Researcher: The target is the RNA 2',3'-cyclic phosphodiesterase from Methanobrevibacter: MKANEKETIRSFLAIELDESLVPPILDVQGDFKKTDTKIKYVPAENMHFTLKFFGNIDEDIVEDISGAVEKIIKNYSSFELKIENCGCFPNQKVIKVLWLGIDKDSKITDLQKELDKEFKKLGFKKERNYISHLTIGRVKSPKNKNEIRDVIEKNKNIKIGSMTVNRVCLKKSTLTPQGPIYENIRVFDLE

The starting minibinder is: VEFDEEEYDEAWDSLDEAEVDFVPQRYLDAMEELGEDFDEEEEELLFDLTVFVIAKYGSFLNRV

Folding the sequences together gives this model.
Amino acid sequence: MKANEKETIRSFLAIELDESLVPPILDVQGDFKKTDTKIKYVPAENMHFTLKFFGNIDEDIVEDISGAVEKIIKNYSSFELKIENCGCFPNQKVIKVLWLGIDKDSKITDLQKELDKEFKKLGFKKERNYISHLTIGRVKSPKNKNEIRDVIEKNKNIKIGSMTVNRVCLKKSTLTPQGPIYENIRVFDLE
Amino acid sequence: VEFDEEEYDEAWDSLDEAEVDFVPQRYLDAMEELGEDFDEEEEELLFDLTVFVIAKYGSFLNRV
């Protein structure tokens, strides 16, 4: 009976994409769109850098997550993030997720590792294989994957641009027939 | 194990973007646990299984 009264929200922690970087990212997606392939593209408003996906959580856990985030971000000033390179997961033989990369000097991976230690204390599964990236599409068919490979190679060393990471957002995801709608539950400002 | 193509497309489409970011990491976890060398066909199947499991059981997989 109490389970029916306990509301859950679908939540994740992310860094938002700087809008100034959207046009060059759309150009990369455009190169893929010219191919005879089946790809579901990430719309610009949904692009983000995921730090943790919590799934369905209740309101009590939201406060615990917020405390963990605040504890860690105290150690971080605003930092720069460079978006560069293009690739896919899991590999070029099996092409499922299309991504743009993040510079190896970015503090985002250190931030993610510290946050993840705190989230494990709250009962969340540790992310053993975190790779920071910007997802731009998901491949729905293996047909004509050589064309996908060619676009990846064309953009392999692309330099999209830089942005300042000045906040981390705890987001609520609501699925609609038109796709997910994201809302910020909490915004955590870096200095 | 084989999937109906339509059933797989539905599972893949059901994941929001934050969940899609999560799939490669779970795929790598599975590769490490199985500890085998896989050919291309087996790697694709394992990735597709990972998508399906997350789409169906994701809420139970995020907790320890």

Modeller: All structures and binding outcomes here are computational estimates, and none has been measured.

Researcher: In helix 3, binder Asn62 rests on target Phe54 and shares a backbone hydrogen bond with Lys125. How does N62R alter the interaction?

Modeller: The predicted interaction is diminished. Arg62 moves to target Ile61, Leu122, Gly123 and Phe124, and binder Arg63 and Val64 lose their contacts. The long side chain probably displaces the binder's tail.

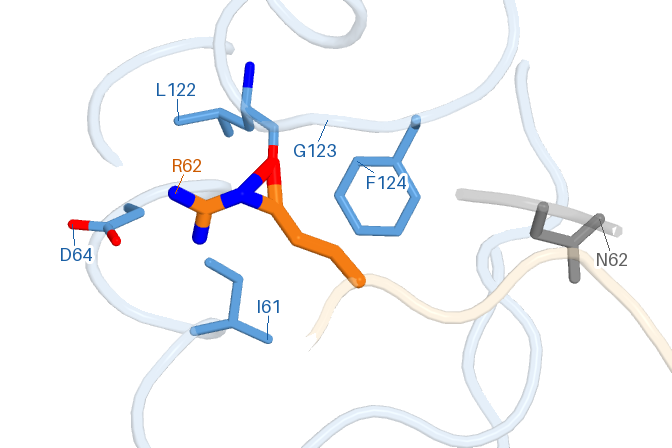
N62R near target Ile61, Leu122 and Phe124, with the old binder overlaid on the new pose: old side chain gray, new orange, target blue. Only one of the repeated predictions is pictured each time, with dashes for its possible hydrogen bonds; some don't hold up in repeat predictions, and the text doesn't count them.

Researcher: How would N62V, at the same position, change things?

Modeller: It likely wouldn't change predicted binding. Val62 trades both original contacts for packing on target Phe124, apparently an even exchange. The parent sequence stays.

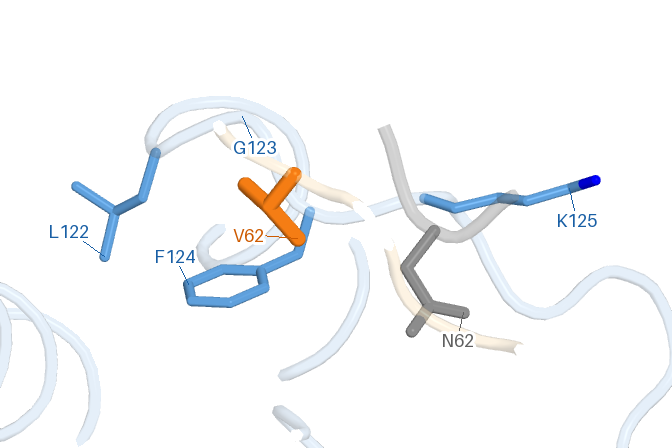
N62V near target Phe124 and Lys125, with the old binder overlaid on the new pose.

Researcher: Binder Glu40 touches target Lys93 and pairs with Lys145, while Glu43 hydrogen-bonds to target Asn91. Is my colleague right that E40N/E43W binds more poorly?

Modeller: Yes, far more poorly in the prediction. Asn40 keeps only Lys93, and Trp43 finds no stable partner. Either lost polar contact, or tryptophan's bulk, could be responsible.

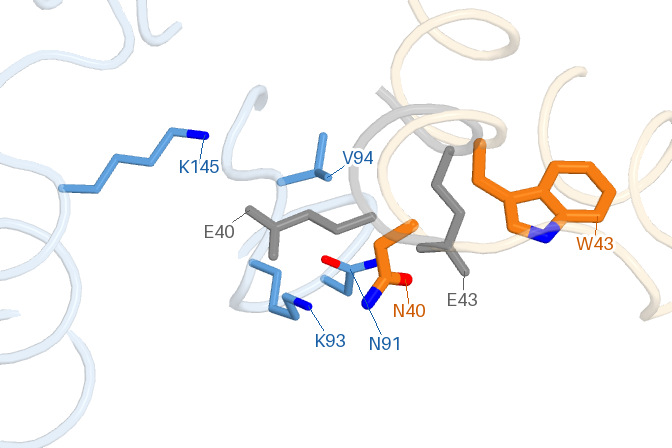
E40N/E43W with target Asn91, Lys93 and Lys145.

Researcher: Binder Gln25 lies against target Asn129 and Tyr130, and Arg63 against target Phe124. What does Q25R/R63N do?

Modeller: The modelled interaction is greatly diminished. Both new residues only graze the target, and binder Leu28 and Glu32 let go of target Asn129. Arg25 may sit poorly near target Arg128, a like charge, but the mutations can't be separated.

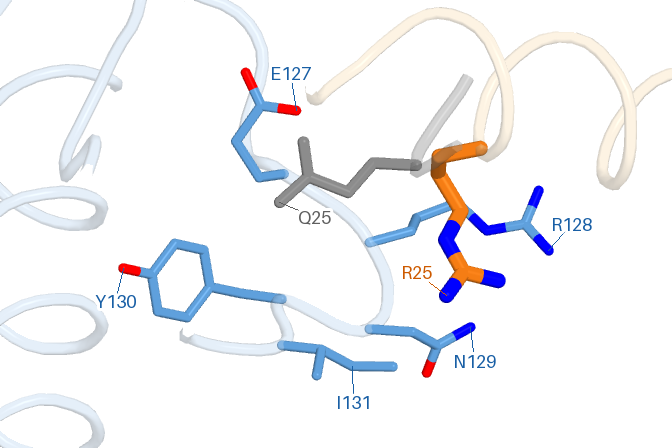
Q25R with target Arg128, Asn129 and Tyr130.

Researcher: In helix 2, binder Tyr27 packs against target Pro90, and Glu32 hydrogen-bonds to target Asn129. How would Y27W/E32N fare?

Modeller: It would weaken predicted binding. Trp27 adds no partner beyond Pro90, and neither Asn32 nor binder Asp29 bonds to Asn129. Loosening that loop contact may be the cost, though either mutation could cause it.

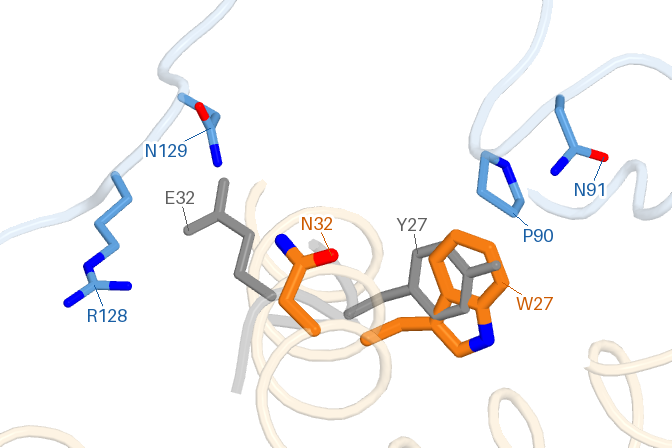
Y27W/E32N with target Pro90 and Asn129.

Researcher: Binder Glu19 touches target Phe53 and forms a salt bridge with Arg10. Does E19V bind more poorly, as my colleague suspects?

Modeller: The prediction agrees. Val19 keeps Phe53 but cannot pair with Arg10, suggesting that the negative charge matters here.

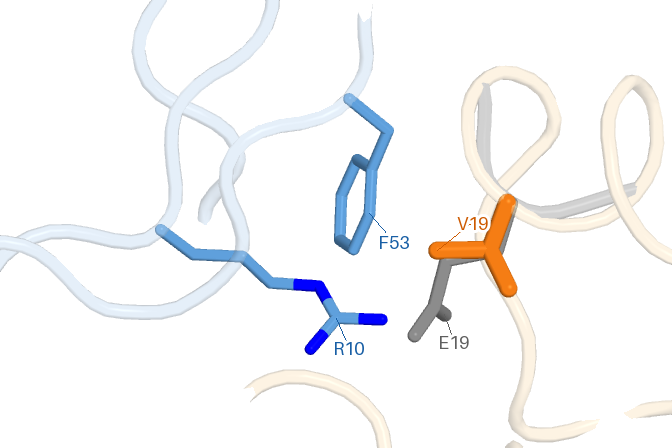
E19V with target Arg10 and Phe53.

Researcher: Binder Glu5, in helix 1, has no lasting target contact, and Leu28 touches target Asn129. What is the effect of E5Q/L28F?

Modeller: The predicted interaction is enhanced, and this becomes the parent sequence. Gln5 hydrogen-bonds to the backbone of target Lys140, while Phe28 reaches Phe89 and Pro90 as well as Asn129. An aromatic ring plausibly suits that nonpolar patch, but either mutation may contribute.

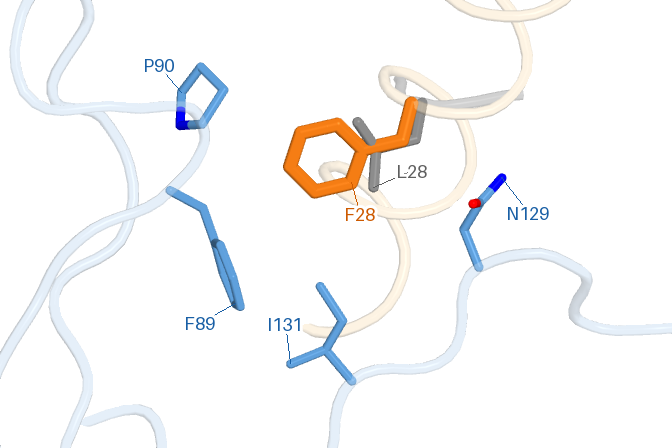
L28F with target Phe89, Pro90 and Asn129.

Researcher: Binder Glu32 now pairs with target Arg128 as well as bonding to Asn129. How would E32D change the interaction?

Modeller: Probably not at all, by the prediction. The shorter Asp32 keeps Asn129 and loses Arg128, so that salt bridge looks dispensable. The parent sequence stays.

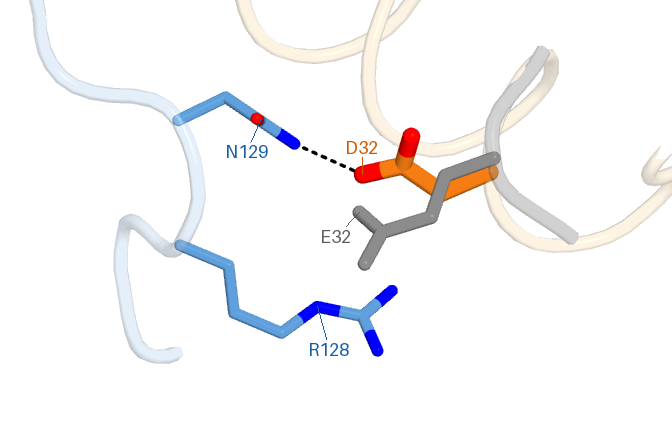
E32D with target Arg128 and Asn129.

Researcher: Binder Glu40 still contacts target Lys93 and Lys145. My colleague expects poorer binding from E40Q. Do you?

Modeller: No, predicted binding is comparable, and the variant isn't carried forward. Gln40 keeps Lys93 without the Lys145 salt bridge. That casts suspicion on Trp43 in the earlier pair, although asparagine at 40 could behave differently.

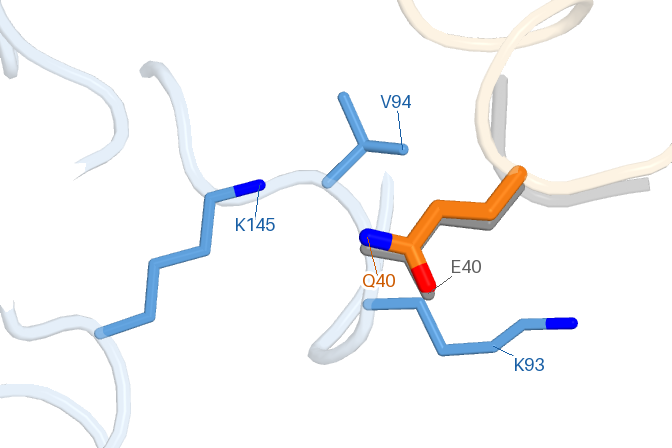
E40Q with target Lys93 and Lys145.

Researcher: Binder Phe47, in helix 3, sits against target Pro90 and Lys96. How does F47L alter the interaction?

Modeller: It is sharply diminished in the model. Leu47 touches the same residues, so its own contacts don't explain this. Binder Trp12 loses target Val97 and Lys140, and Gln5 its hydrogen bond, so the larger ring may help seat helix 1.

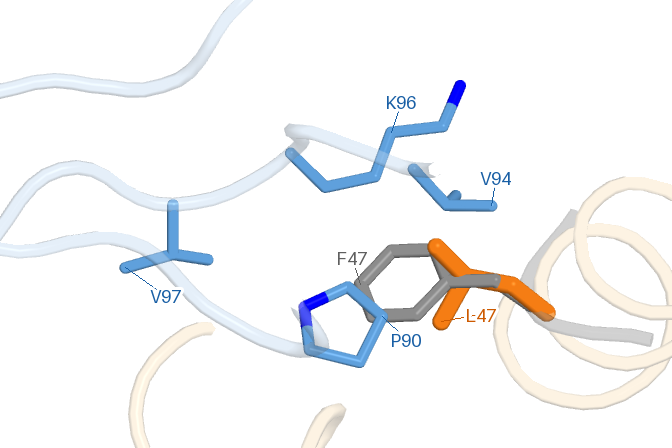
F47L with target Pro90, Lys96 and Val97.

Researcher: Binder Asp21 hydrogen-bonds to target Thr50, His133 and Thr135. Val64 touches target Gly123 and Phe124, with a backbone bond to Gly123. What would D21L/V64L do?

Modeller: It would greatly weaken predicted binding. Leu21 still lies against Thr50 and His133 but makes no hydrogen bonds, and Leu64 hardly meets the target. Leaving those polar groups unpartnered is probably costly, though the tail changes too.

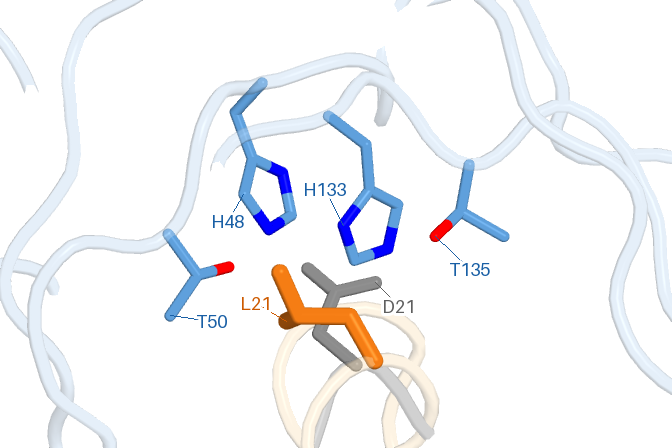
D21L with target His48, Thr50, His133 and Thr135.

Researcher: Binder Asp13 pairs with target Lys140, while Glu44 touches target Val94 and pairs with Lys96 and Lys145. Is D13L/E44Q the poorer binder my colleague takes it for?

Modeller: No, computed binding is similar, and the parent sequence stands. Leu13 rests on Lys140 and Gln44 on Val94, without the salt bridges. Those may add little, perhaps because water competes for them.

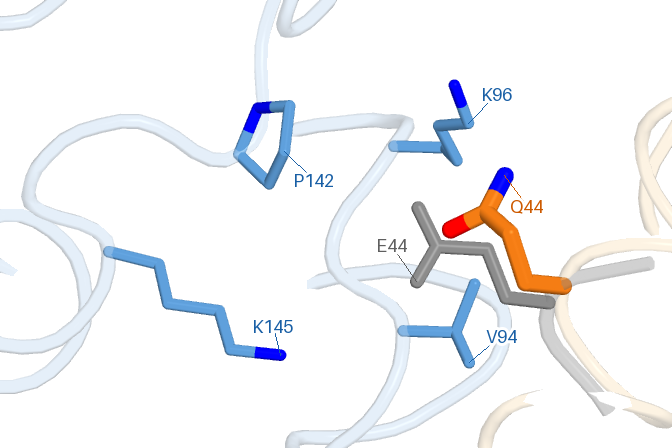
E44Q with target Val94, Lys96 and Lys145.

Researcher: Binder Arg63 leans on target Phe124. What is the effect of R63Y?

Modeller: It leaves the predicted interaction essentially unaltered and isn't kept. Tyr63 also leans on Phe124, suggesting that packing matters more here than charge.

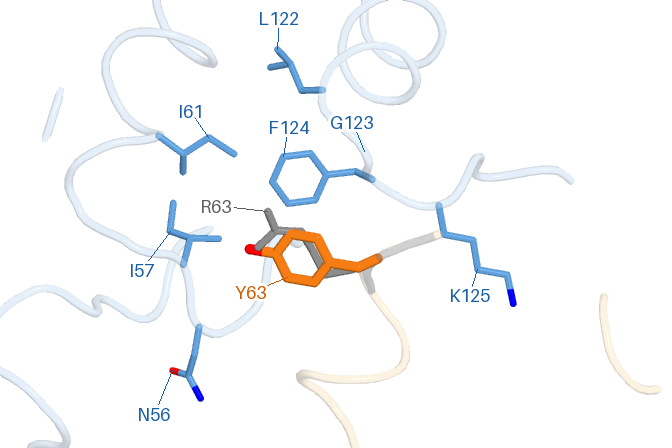
R63Y with target Gly123, Phe124 and Lys125.

Researcher: Binder Asn62 still has target Phe54 and the backbone bond to Lys125. How would N62A change the interaction?

Modeller: It would strengthen predicted binding, giving a new parent sequence. Ala62 keeps both contacts, which arginine and valine gave up, and binder Asp13 and Asp16 gain target Lys40 and Tyr182, respectively. A small, helix-favoring residue probably fits best here.

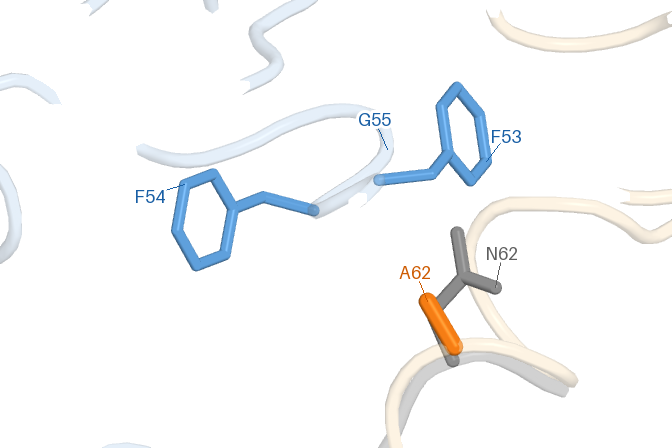
N62A with target Phe53, Phe54 and Gly55.

Researcher: Binder Asp21 retains its bonds to target Thr50, His133 and Thr135. Does D21E bind more poorly, as my colleague thinks?

Modeller: Yes, the predicted loss is large. Glu21 bonds to both threonines but no longer to His133, and binder Glu17 loses its salt bridge to target Arg138. The charge is unchanged, so the site appears to need aspartate's shorter reach.

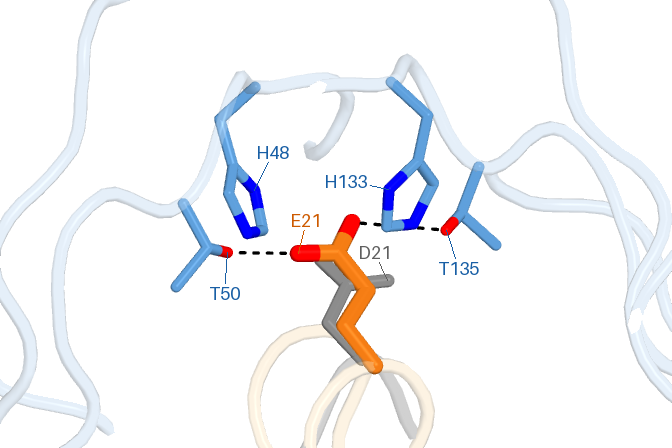
D21E with target Thr50, His133 and Thr135.

Researcher: In helix 3, binder Ser59 touches target Gly55 and hydrogen-bonds to Asn56, including its backbone. How does S59G alter the interaction?

Modeller: The computed interaction is diminished. Gly59 only brushes Asn56. Removing the hydroxyl likely costs those bonds, and glycine may also loosen the helix.

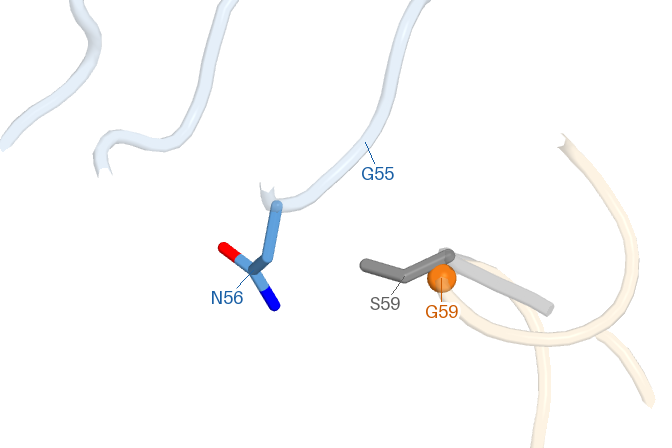
S59G with target Gly55 and Asn56.

Researcher: Which design is best overall?

Modeller: The one carrying E5Q/L28F/N62A, predicted to bind far better than the start: VEFDQEEYDEAWDSLDEAEVDFVPQRYFDAMEELGEDFDEEEEELLFDLTVFVIAKYGSFLARV

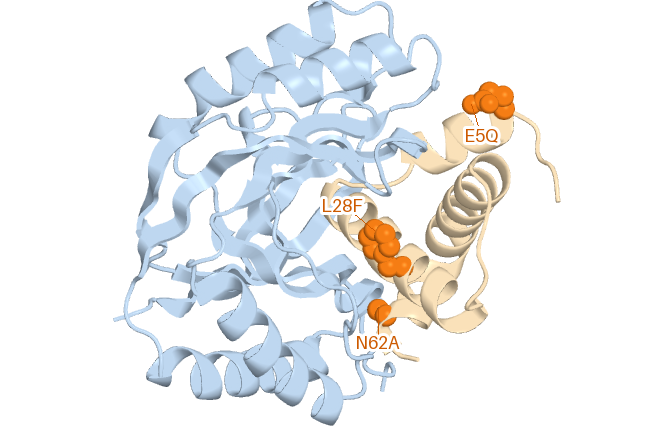
The final complex, with the target pale blue, the binder pale orange and side chains that differ from the start as orange spheres.

Researcher: What does this target want from a binder?

Modeller: The predictions favor aspartate at binder position 21, bonding to target Thr50, His133 and Thr135, and an acid at 19 for target Arg10. They favor phenylalanine at 47 against target Pro90 and Lys96, and probably at 28, although that came with Gln5, whose hydrogen bond is absent from the final model. Near the binder's end, they prefer serine at 59 for target Asn56 and alanine at 62 against target Phe54. Binder Trp12, Asp16 and Glu17 also make extensive contacts but are never varied.

The salt bridges from binder positions 13, 32, 40 and 44 look negotiable, and 63 accepts tyrosine. The predictions argue against lengthening Asp21, shrinking Phe47, putting valine at 19, glycine at 59 or arginine at 62. With less certainty, since they come in pairs, they also disfavor leucine at 21, arginine at 25 and tryptophan at 27 or 43.